The target is a DUF4926 domain-containing protein from Cyanophyceae, possibly a single domain of it: MSTSVTEAFTGTIEFLDLEGGVWVLTTDQGQHYALFRAPQELLIEGLGVTIQGSLKSDMMTAAQVGEVLEVQSFTTQTP

The starting binder is an antibody Fv: VH: QVQLVQSGAEVKKPGASVKVSCKAFGYTFTRYVIHWVRQAPGQGLEWVGWIVGFSDETNYAQKFQGRVTMTRDTSISTAYMELSRLRSDDTAVYYCARGPMSTMYTDIWGQGTMVTVSS VL: DIQMTQSPSSVSASVGDRVTIACRASESVGLDLNWYQQRPGKAPQLLIYAASTLQSGVPSRFSGSGSGTDFTLTINSLQPEDFATYYCQQTKGPTDTFGGGTKLEIK

Predicted complex (target, then binder):
């Protein structure tokens, strides 16, 4: 029951000023994914990225903003 | 007002187990990760592992795999680390520390718990 | 595991001096490098995360630099409270590792 699927998620990094602060990926469609185990270089507000990662449905309520995305890798969008 | 308070010092014999507690105050326990780090007398810091407050997902250093178990009780905002089959080189101060889920640094540390293993 | 090498292992300095401490990773850790200060008899405290970002409340005389494999902690105009042991920590790998520490002593 623990098989995780790595998928690509594209959007912009934002910091939401909730209790303790929450880093999220916000997609073009307005969807938020709370980041889990992100490399620290990813955590730059406004950064355009594609994240390779997997959804952690057992953590959804902890984030209060949407599904939790465990980060495996990322690439930045070229300006 | 954010703090972590650990259980008191323990003296154990080789072969025994120890369970150290770490109670969180002043923040929403389930939104953070608890790390465990130890320090032998006169030595540096050694990462033992972490546990996620909400889901109890764990990650242990390879050296401790099979001997360490990290748990938590969200109803009392408390994390636990149990180390089994103790030997003298497990003598150390054991720290718990809090960090965000988003990335793996630690910003708040407990006071430490001395565990002494001697015959 | 990613090995972290700190140098020097100890350094003697005077109040007002500038001190530089190095940390090298066995493979790239990107910016996943944190610095901690441990005063004698106390728990460690976070100084710097993401290689160069100062934690809230940390004096500006502390700075961090580097990326990848080579990192530096610099303390400008050393104060009496800065005599402590300093540790780097990588968090890029599947498991975290600390450097061996650098003890900063009063000359």
């Amino acid at each position: 029951m623990s098989t995780s699927v790595t998928e690509a998620f594209t959007g912009t990094i934002e910091f939401l000023d909730l209790e303790g602060g929450v880093w999220v990926l916000t997609t073009d469609q307005g969807q938020h994914y709370a980041l889990f185990r992100a490399p620290q270089e990813l955590l730059i507000e406004g950064l355009g990225v594609t994240i390779q990662g997997s959804l952690k449905s057992d953590m959804m309520t902890a984030a209060q903003v949407g599904e939790v995305l465990e980060v495996q890798s990322f690439t930045t969008q070229t300006p | 007002q954010v703090q972590l308070v650990q259980s008191g010092a323990e003296v154990k014999k080789p072969g025994a187990s120890v369970k150290v507690s770490c109670k969180a105050f002043g923040y929403t326990f389930t939104r953070y990760v608890i790390h465990w780090v130890r320090q032998a007398p006169g030595q540096g810091l050694e990462w033992v592992g972490w546990i996620v407050g909400f889901s109890d997902e764990t990650n242990y250093a390879q050296k401790f795999q099979g001997r360490v178990t990290m748990t938590r009780d969200t109803s009392i905002s408390t994390a636990y680390m149990e180390l089994s089959r103790l030997r003298s080189d497990d003598t150390a101060v054991y720290y718990c520390a809090r960090g965000p889920m988003s990335t793996m640094y630690t910003d708040i540390w407990g006071q430490g718990t001395m565990v002494t293993v001697s015959s | 595991d990613i090995q972290m090498t700190q140098s020097p292992s100890s350094v003697s300095a005077s109040v007002g001096d500038r001190v530089t401490i190095a940390c090298r990773a066995s493979e790239s850790v990107g910016l996943d490098l944190n610095w901690y200060q441990q005063r004698p008899g106390k728990a460690p405290q976070l100084l710097i995360y993401a290689a160069s970002t100062l934690q809230s409340g940390v004096p500006s005389r502390f700075s961090g630099s580097g990326s990848g494999t080579d990192f530096t902690l610099t303390i400008n105009s050393l104060q009496p409270e800065d005599f402590a042991t300093y540790y780097c920590q990588q968090t890029k790998g599947p498991t975290d590792t600390f450097g061996g520490g650098t003890k900063l002593e009063i000359k």

Binder residues carry H: for the heavy chain or L: for the light, and target residues have no prefix. Numbering is sequential along each chain. Structures here are computed rather than measured, and every effect on binding is likewise a prediction drawn from the modelled interface.

At the centre of the site, CDR-H3 lies against Trp23, Phe36 and Leu43 and pairs its backbone with that of Arg37 and Ala38. CDR-H2 covers Phe36 and the helical residues Met59 and Ala62, while CDR-H1 reaches Glu19 in a loop. The light chain meets Pro39 and the helix bearing Gln40 and Glu41. Each mutant is built on and compared with the reference, meaning the best design so far.

What does H:Val52Tyr/H:Ser102Leu do to the starting design? H:Val52 in CDR-H2 rests on Phe36 and Met59, while H:Ser102 in CDR-H3 touches Trp23 and makes backbone hydrogen bonds with Arg37 and Ala38. The mutant ranks far worse. It cannot be placed reliably on the target, so no contacts explain the drop.

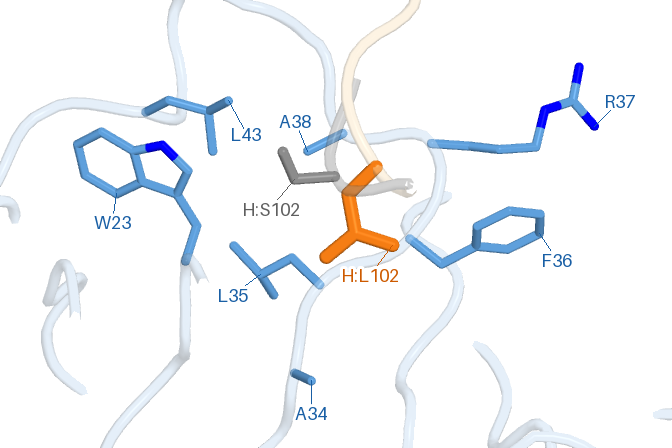
H:Ser102Leu is overlaid on the earlier pose near Trp23, Leu35 and Leu43, with the old side chain gray, the new one orange and target residues blue. Dashes in these pictures mark polar contacts in a single prediction; the text goes by what most predictions agree on, which may be fewer bonds.

How does H:Val52Tyr/H:Ser102Gln fare, with an amide replacing the serine beside Trp23? It too scores far below the reference, and its placement is again uncertain. The shared tyrosine may crowd Phe36 and Met59, but neither mutant isolates it.

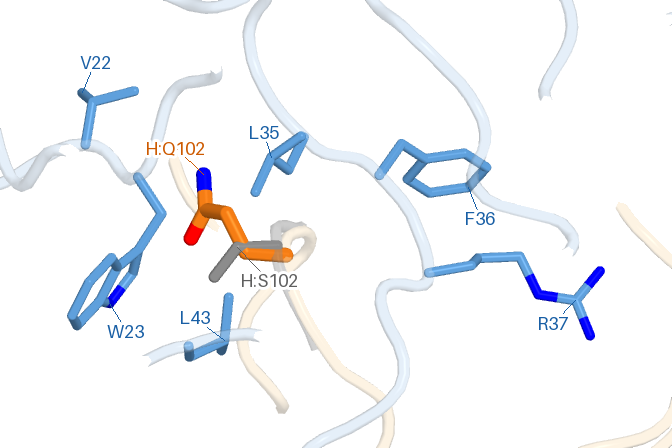
H:Ser102Gln is shown with Val22, Trp23 and Leu35.

What follows from H:Arg31Met/L:Lys92Arg? H:Arg31 in CDR-H1 only grazes Leu18, Glu19 and Ala62, and L:Lys92 in CDR-L3 has no lasting contact. This mutant ranks better and becomes the reference. H:Met31 settles against Glu19 and Ala62, and L:Arg92 forms a salt bridge with Glu41. Closer packing, the new charge pair or both could account for the gain.

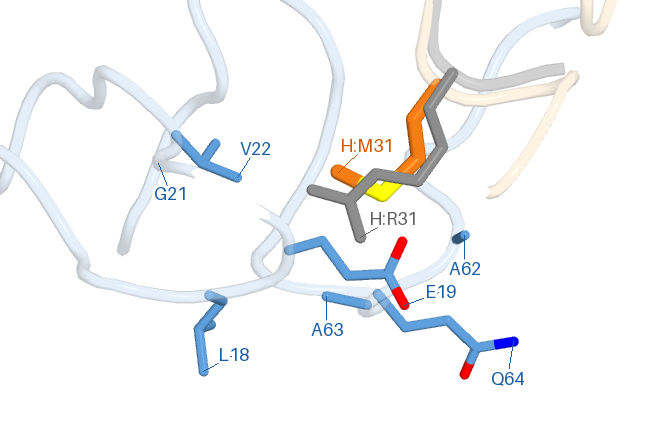
H:Arg31Met is shown among Leu18, Glu19 and Ala62.

Where does H:Thr103Pro/L:Asp96Phe land? H:Thr103 in CDR-H3 hydrogen-bonds to the Ala38 backbone and touches Gln40 and Leu43, whereas L:Asp96 in CDR-L3 has no regular target partner. The pair scores below the reference. Proline keeps the packing but has no donor for the Ala38 bond, and neighbouring H:Ser102 loses its Trp23 contact and Arg37 bond. The ring may distort the loop, though L:Phe96, still without a steady contact, could act indirectly.

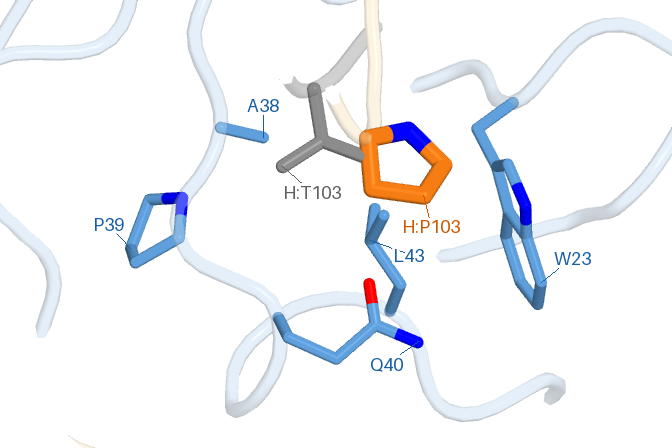
H:Thr103Pro appears beside Ala38, Gln40 and Leu43.

What happens with H:Trp50Gln/H:Met101Trp? H:Trp50 in CDR-H2 covers Phe36 and Arg37, and H:Met101 in CDR-H3 touches Phe36 and Val68 while pairing with the Arg37 backbone. The result ranks far worse. H:Gln50 hydrogen-bonds to Arg37 and H:Trp101 extends to Val22, Ala34 and Leu35, but the bonds from H:Thr103 to Ala38 and L:Asn34 to Gln40 disappear. Losing the aromatic cover at H:50 may be costly, or the bulk at H:101 may shift the loop.

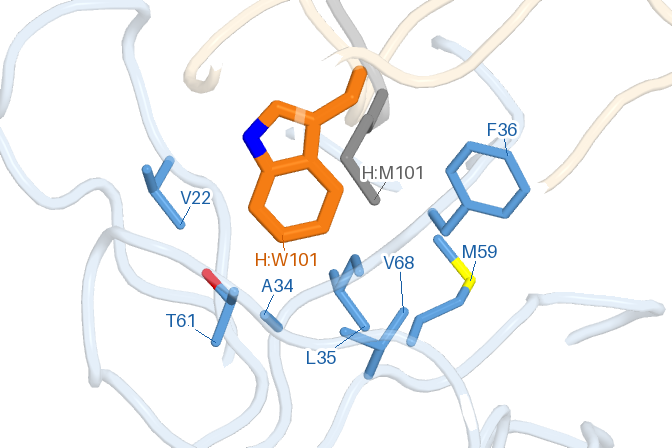
H:Met101Trp is drawn with Val22, Leu35, Phe36 and Val68.

How does the interface respond to L:Leu31His/L:Asp32Trp in CDR-L1? L:Leu31 leans on Glu41, while L:Asp32 contacts Pro39 and Gln40, bonds to the Gln40 backbone and sits near the like charge of Glu41. The mutant falls far below the reference, with no dependable binding arrangement predicted. Tryptophan may be too large for this spot, although the histidine could also contribute.

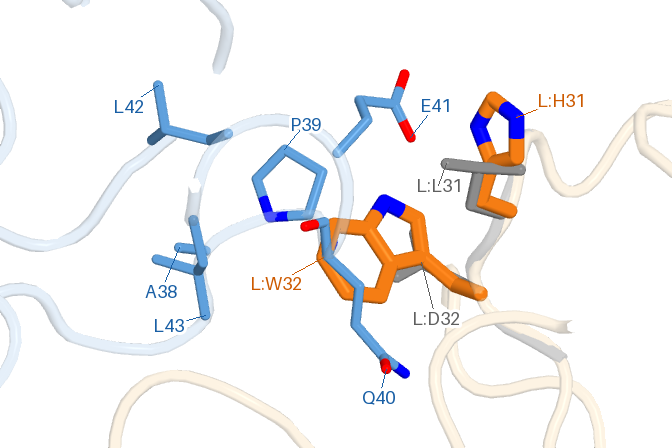
L:Leu31His/L:Asp32Trp is overlaid on the earlier pose beside Pro39, Gln40 and Glu41.

What about H:Ser102Trp/L:Pro94Glu? The serine lies against Trp23, and L:Pro94 in CDR-L3 just brushes Arg37. The ranking is about the same, so the reference stays. H:Trp102 spreads over Phe15, Gly21, Val22, Trp23, Leu35 and Leu43, keeping its backbone bond to Ala38 but not to Arg37. L:Glu94 bonds to Arg37 through its own backbone. New contacts plausibly offset lost hydrogen bonds, and a large residue can evidently be accommodated at H:102.

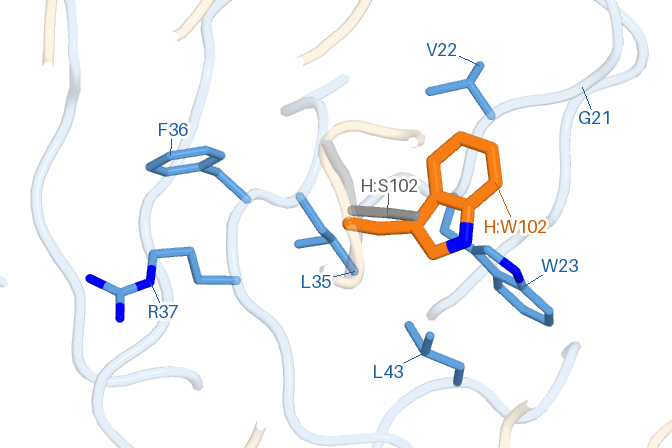
H:Ser102Trp is shown with Val22, Trp23, Leu35 and Leu43.

How does H:Met31Ile/H:Ser102Arg compare? The methionine touches Glu19 and Ala62, and the serine touches Trp23 and pairs with the target backbone. This combination ranks far worse. All those contacts persist and H:Arg102 adds Leu43, so the contacts alone do not explain it. One possibility is the cost of placing a charge among nonpolar side chains.

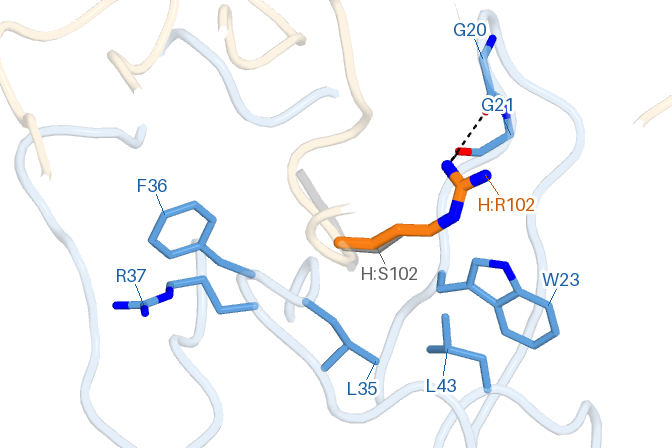
H:Ser102Arg appears with Trp23, Leu35 and Leu43.

What comes of H:Met101Tyr/L:Gly30Asn? H:Met101 sits on Phe36 and Val68, and L:Gly30 in CDR-L1 scarcely reaches Glu41. The mutant scores far below the reference. L:Asn30 gains a hydrogen bond to Glu41, but H:Tyr101 trades Val68 for Met59, while H:Glu57 loses Met59 and H:Met104 loses Phe36. The rigid ring may disturb its neighbours, or CDR-L1 may need glycine's flexibility.

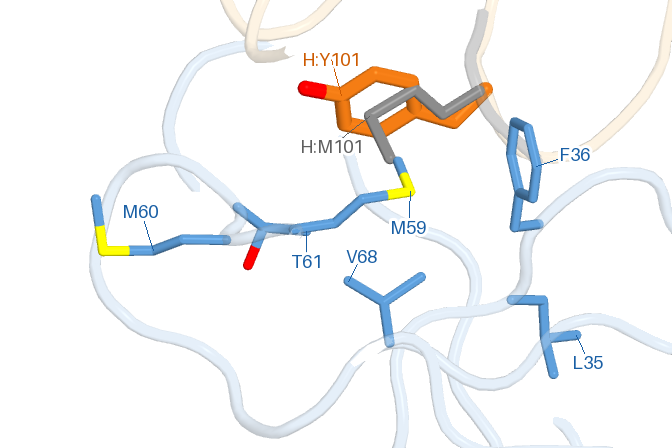
H:Met101Tyr is drawn among Phe36, Met59 and Val68.

Which way does H:Glu57His/L:Asp32Thr move the ranking? H:Glu57 in CDR-H2 forms a salt bridge with Lys56 and touches Met59, and L:Asp32 holds Pro39 and Gln40. Each also lies near a target acid, Glu70 and Glu41 respectively. The mutant ranks worse. H:His57 bonds to Asp58 instead of Lys56, and L:Thr32 keeps Gln40 but not Pro39. L:Asn34 and L:Ala50 lose their bonds to Gln40. Easing repulsion apparently does not repay these losses.

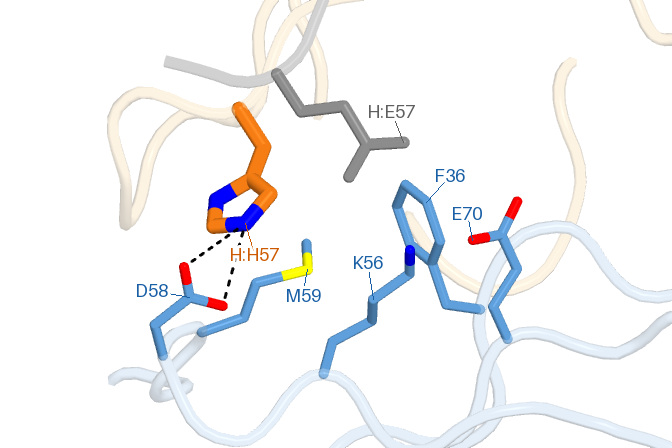
H:Glu57His is shown near Lys56, Asp58, Met59 and Glu70.

What is the effect of H:Met101Ile/H:Thr103Gly? The methionine contacts Phe36 and Val68, and the threonine engages Ala38, Gln40 and Leu43. Together the substitutions score below the reference. Isoleucine preserves the methionine's contacts, whereas glycine only skims Ala38 and Leu43. The missing side chain at H:103 is the likelier cause, though it is not tested alone.

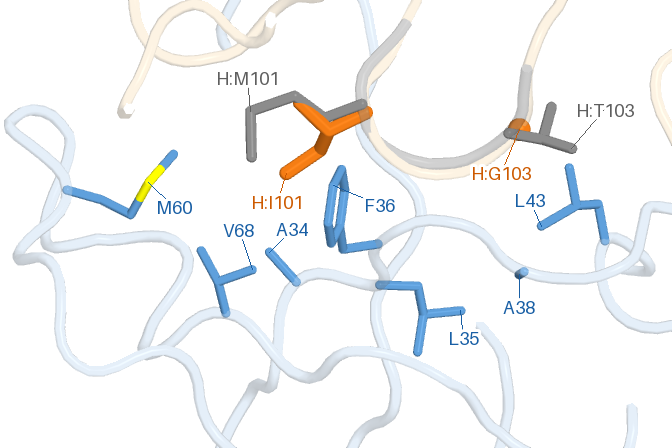
H:Met101Ile/H:Thr103Gly appears with Phe36, Ala38, Leu43 and Val68.

Where does H:Met101Leu/L:Ala50Asn stand? Besides the methionine on Phe36 and Val68, it changes L:Ala50 in CDR-L2, which touches Gln40 and bonds to it through the alanine's backbone. It ranks worse. L:Asn50 keeps those interactions, but H:Leu101 loses Val68 and H:Met104 comes off Phe36. Branched leucine may fit this surface less well than flexible methionine.

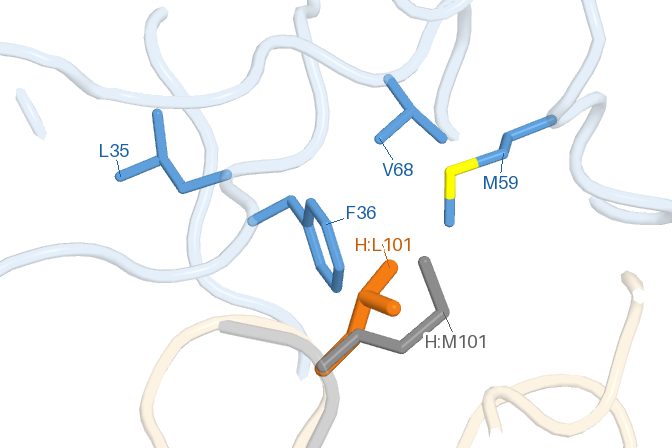
H:Met101Leu is drawn beside Phe36, Met59 and Val68.

And H:Ser102Leu/L:Ala50Ser, which alters the serine on Trp23 and the alanine on Gln40? This mutant scores far below the reference. H:Leu102 adds Leu35 and Leu43, and L:Ser50 hydrogen-bonds to Gln40, but H:Thr103 loses both Leu43 and its Ala38 bond. Leucine may displace its neighbour without offering tryptophan's broad packing in return, although the light-chain substitution could share responsibility.

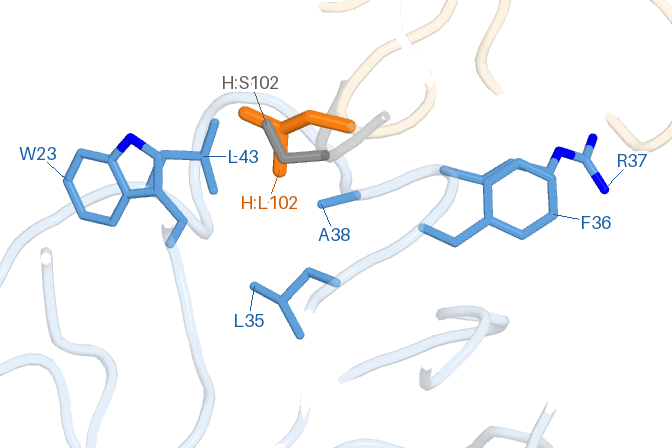
H:Ser102Leu is shown with Trp23, Leu35, Ala38 and Leu43.

What results from H:Phe54Ile/H:Thr103Asn? In the reference, H:Phe54 in CDR-H2 lies on Met59 and Met60, and H:Thr103 bonds to the Ala38 backbone while touching Gln40 and Leu43. The mutant scores above the reference and replaces it. H:Ile54 contacts Met59 and Ala62, and adjacent H:Ser55 now meets Asp58. H:Asn103 retains the packing and hydrogen-bonds to Gln40, which loses its bonds to L:Asn34 and L:Ala50. The gain may reflect an amide partner for Gln40, a neater fit against the Met59 helix, or both.

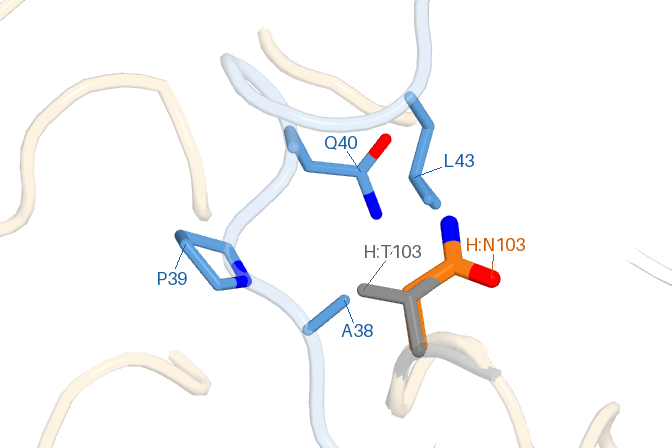
H:Thr103Asn appears beside Ala38, Pro39, Gln40 and Leu43.

How does H:Ser55Lys/H:Asn103Thr fare? H:Ser55 touches Asp58, and H:Asn103 bonds to Gln40 and rests on Leu43. The mutant ranks far worse. Threonine recovers its Ala38 bond, the light-chain bonds to Gln40 return, and H:Lys55 touches Asp58 without forming a salt bridge. This fits a preference for asparagine at H:103, but the lysine may carry its own penalty.

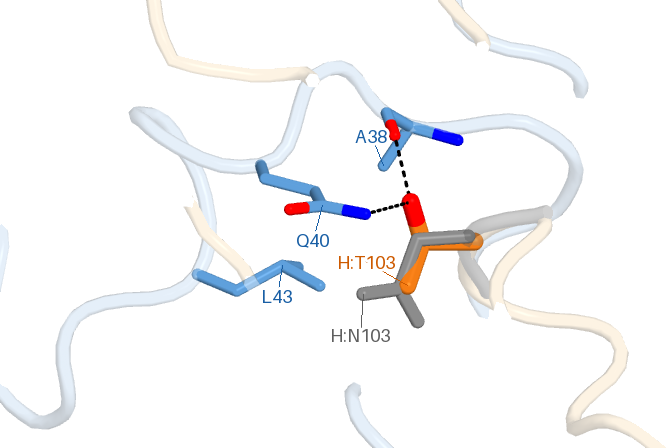
H:Asn103Thr is drawn with Ala38, Gln40 and Leu43.

What does H:Ile54Met/L:Pro94Trp do? H:Ile54 contacts Met59 and Ala62, and the backbone of L:Pro94 now bonds to Arg37. The mutant scores about level with the reference and is not kept. H:Met54 lies along Met59, Met60 and Thr61, and L:Trp94 retains the backbone bond. Probably one nonpolar side chain stands in for another at H:54, while the bond at L:94 depends little on the side chain.

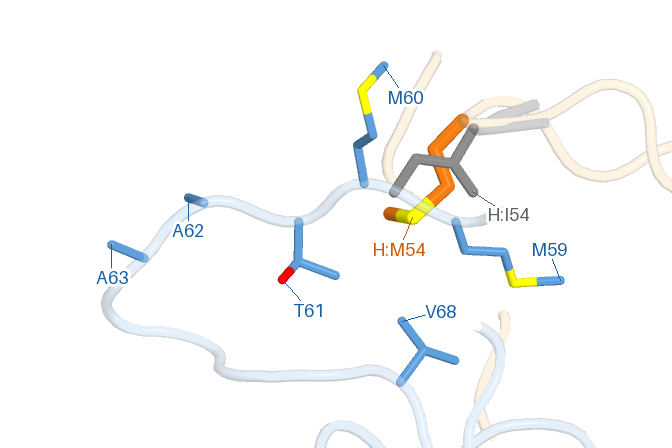
H:Ile54Met is shown along Met59, Met60, Thr61 and Ala62.

The best design overall carries H:Arg31Met/H:Phe54Ile/H:Thr103Asn/L:Lys92Arg, ranks far better than the start and has a confidently predicted interface: VH: QVQLVQSGAEVKKPGASVKVSCKAFGYTFTMYVIHWVRQAPGQGLEWVGWIVGISDETNYAQKFQGRVTMTRDTSISTAYMELSRLRSDDTAVYYCARGPMSNMYTDIWGQGTMVTVSS VL: DIQMTQSPSSVSASVGDRVTIACRASESVGLDLNWYQQRPGKAPQLLIYAASTLQSGVPSRFSGSGSGTDFTLTINSLQPEDFATYYCQQTRGPTDTFGGGTKLEIK

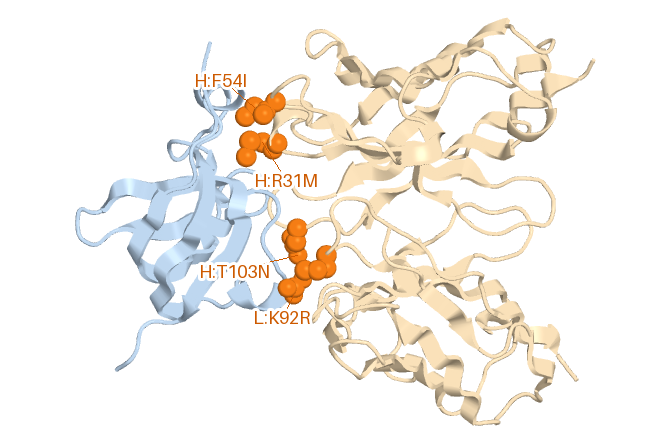
The whole final complex shows the target in pale blue and the binder in pale orange, with side chains that differ from the start as orange spheres.

Against this target, the predictions favor a CDR-H3 whose backbone pairs with Arg37 and Ala38, with H:Trp50, H:Val52, H:Met101 and H:Met104 forming a nonpolar cover over Phe36. They favor serine at H:102, with tryptophan tolerated in the pairing tried, and an amide at H:103 that bonds to Gln40 while touching Leu43. Around this core, they favor methionine at H:31, isoleucine or methionine at H:54, an acid at H:57 for Lys56, aspartate at L:32 for the Gln40 backbone and arginine at L:92 for Glu41. L:94 appears permissive.

Because substitutions come in pairs, these individual preferences remain inferences. With that caution, the predictions argue against replacing H:Met101, removing the aromatic ring at H:50, or adding a bulky one at H:52 or L:32. They also disfavor leucine, glutamine or arginine at H:102, proline or glycine at H:103, and extra contacts that come at the expense of the existing fit around Phe36.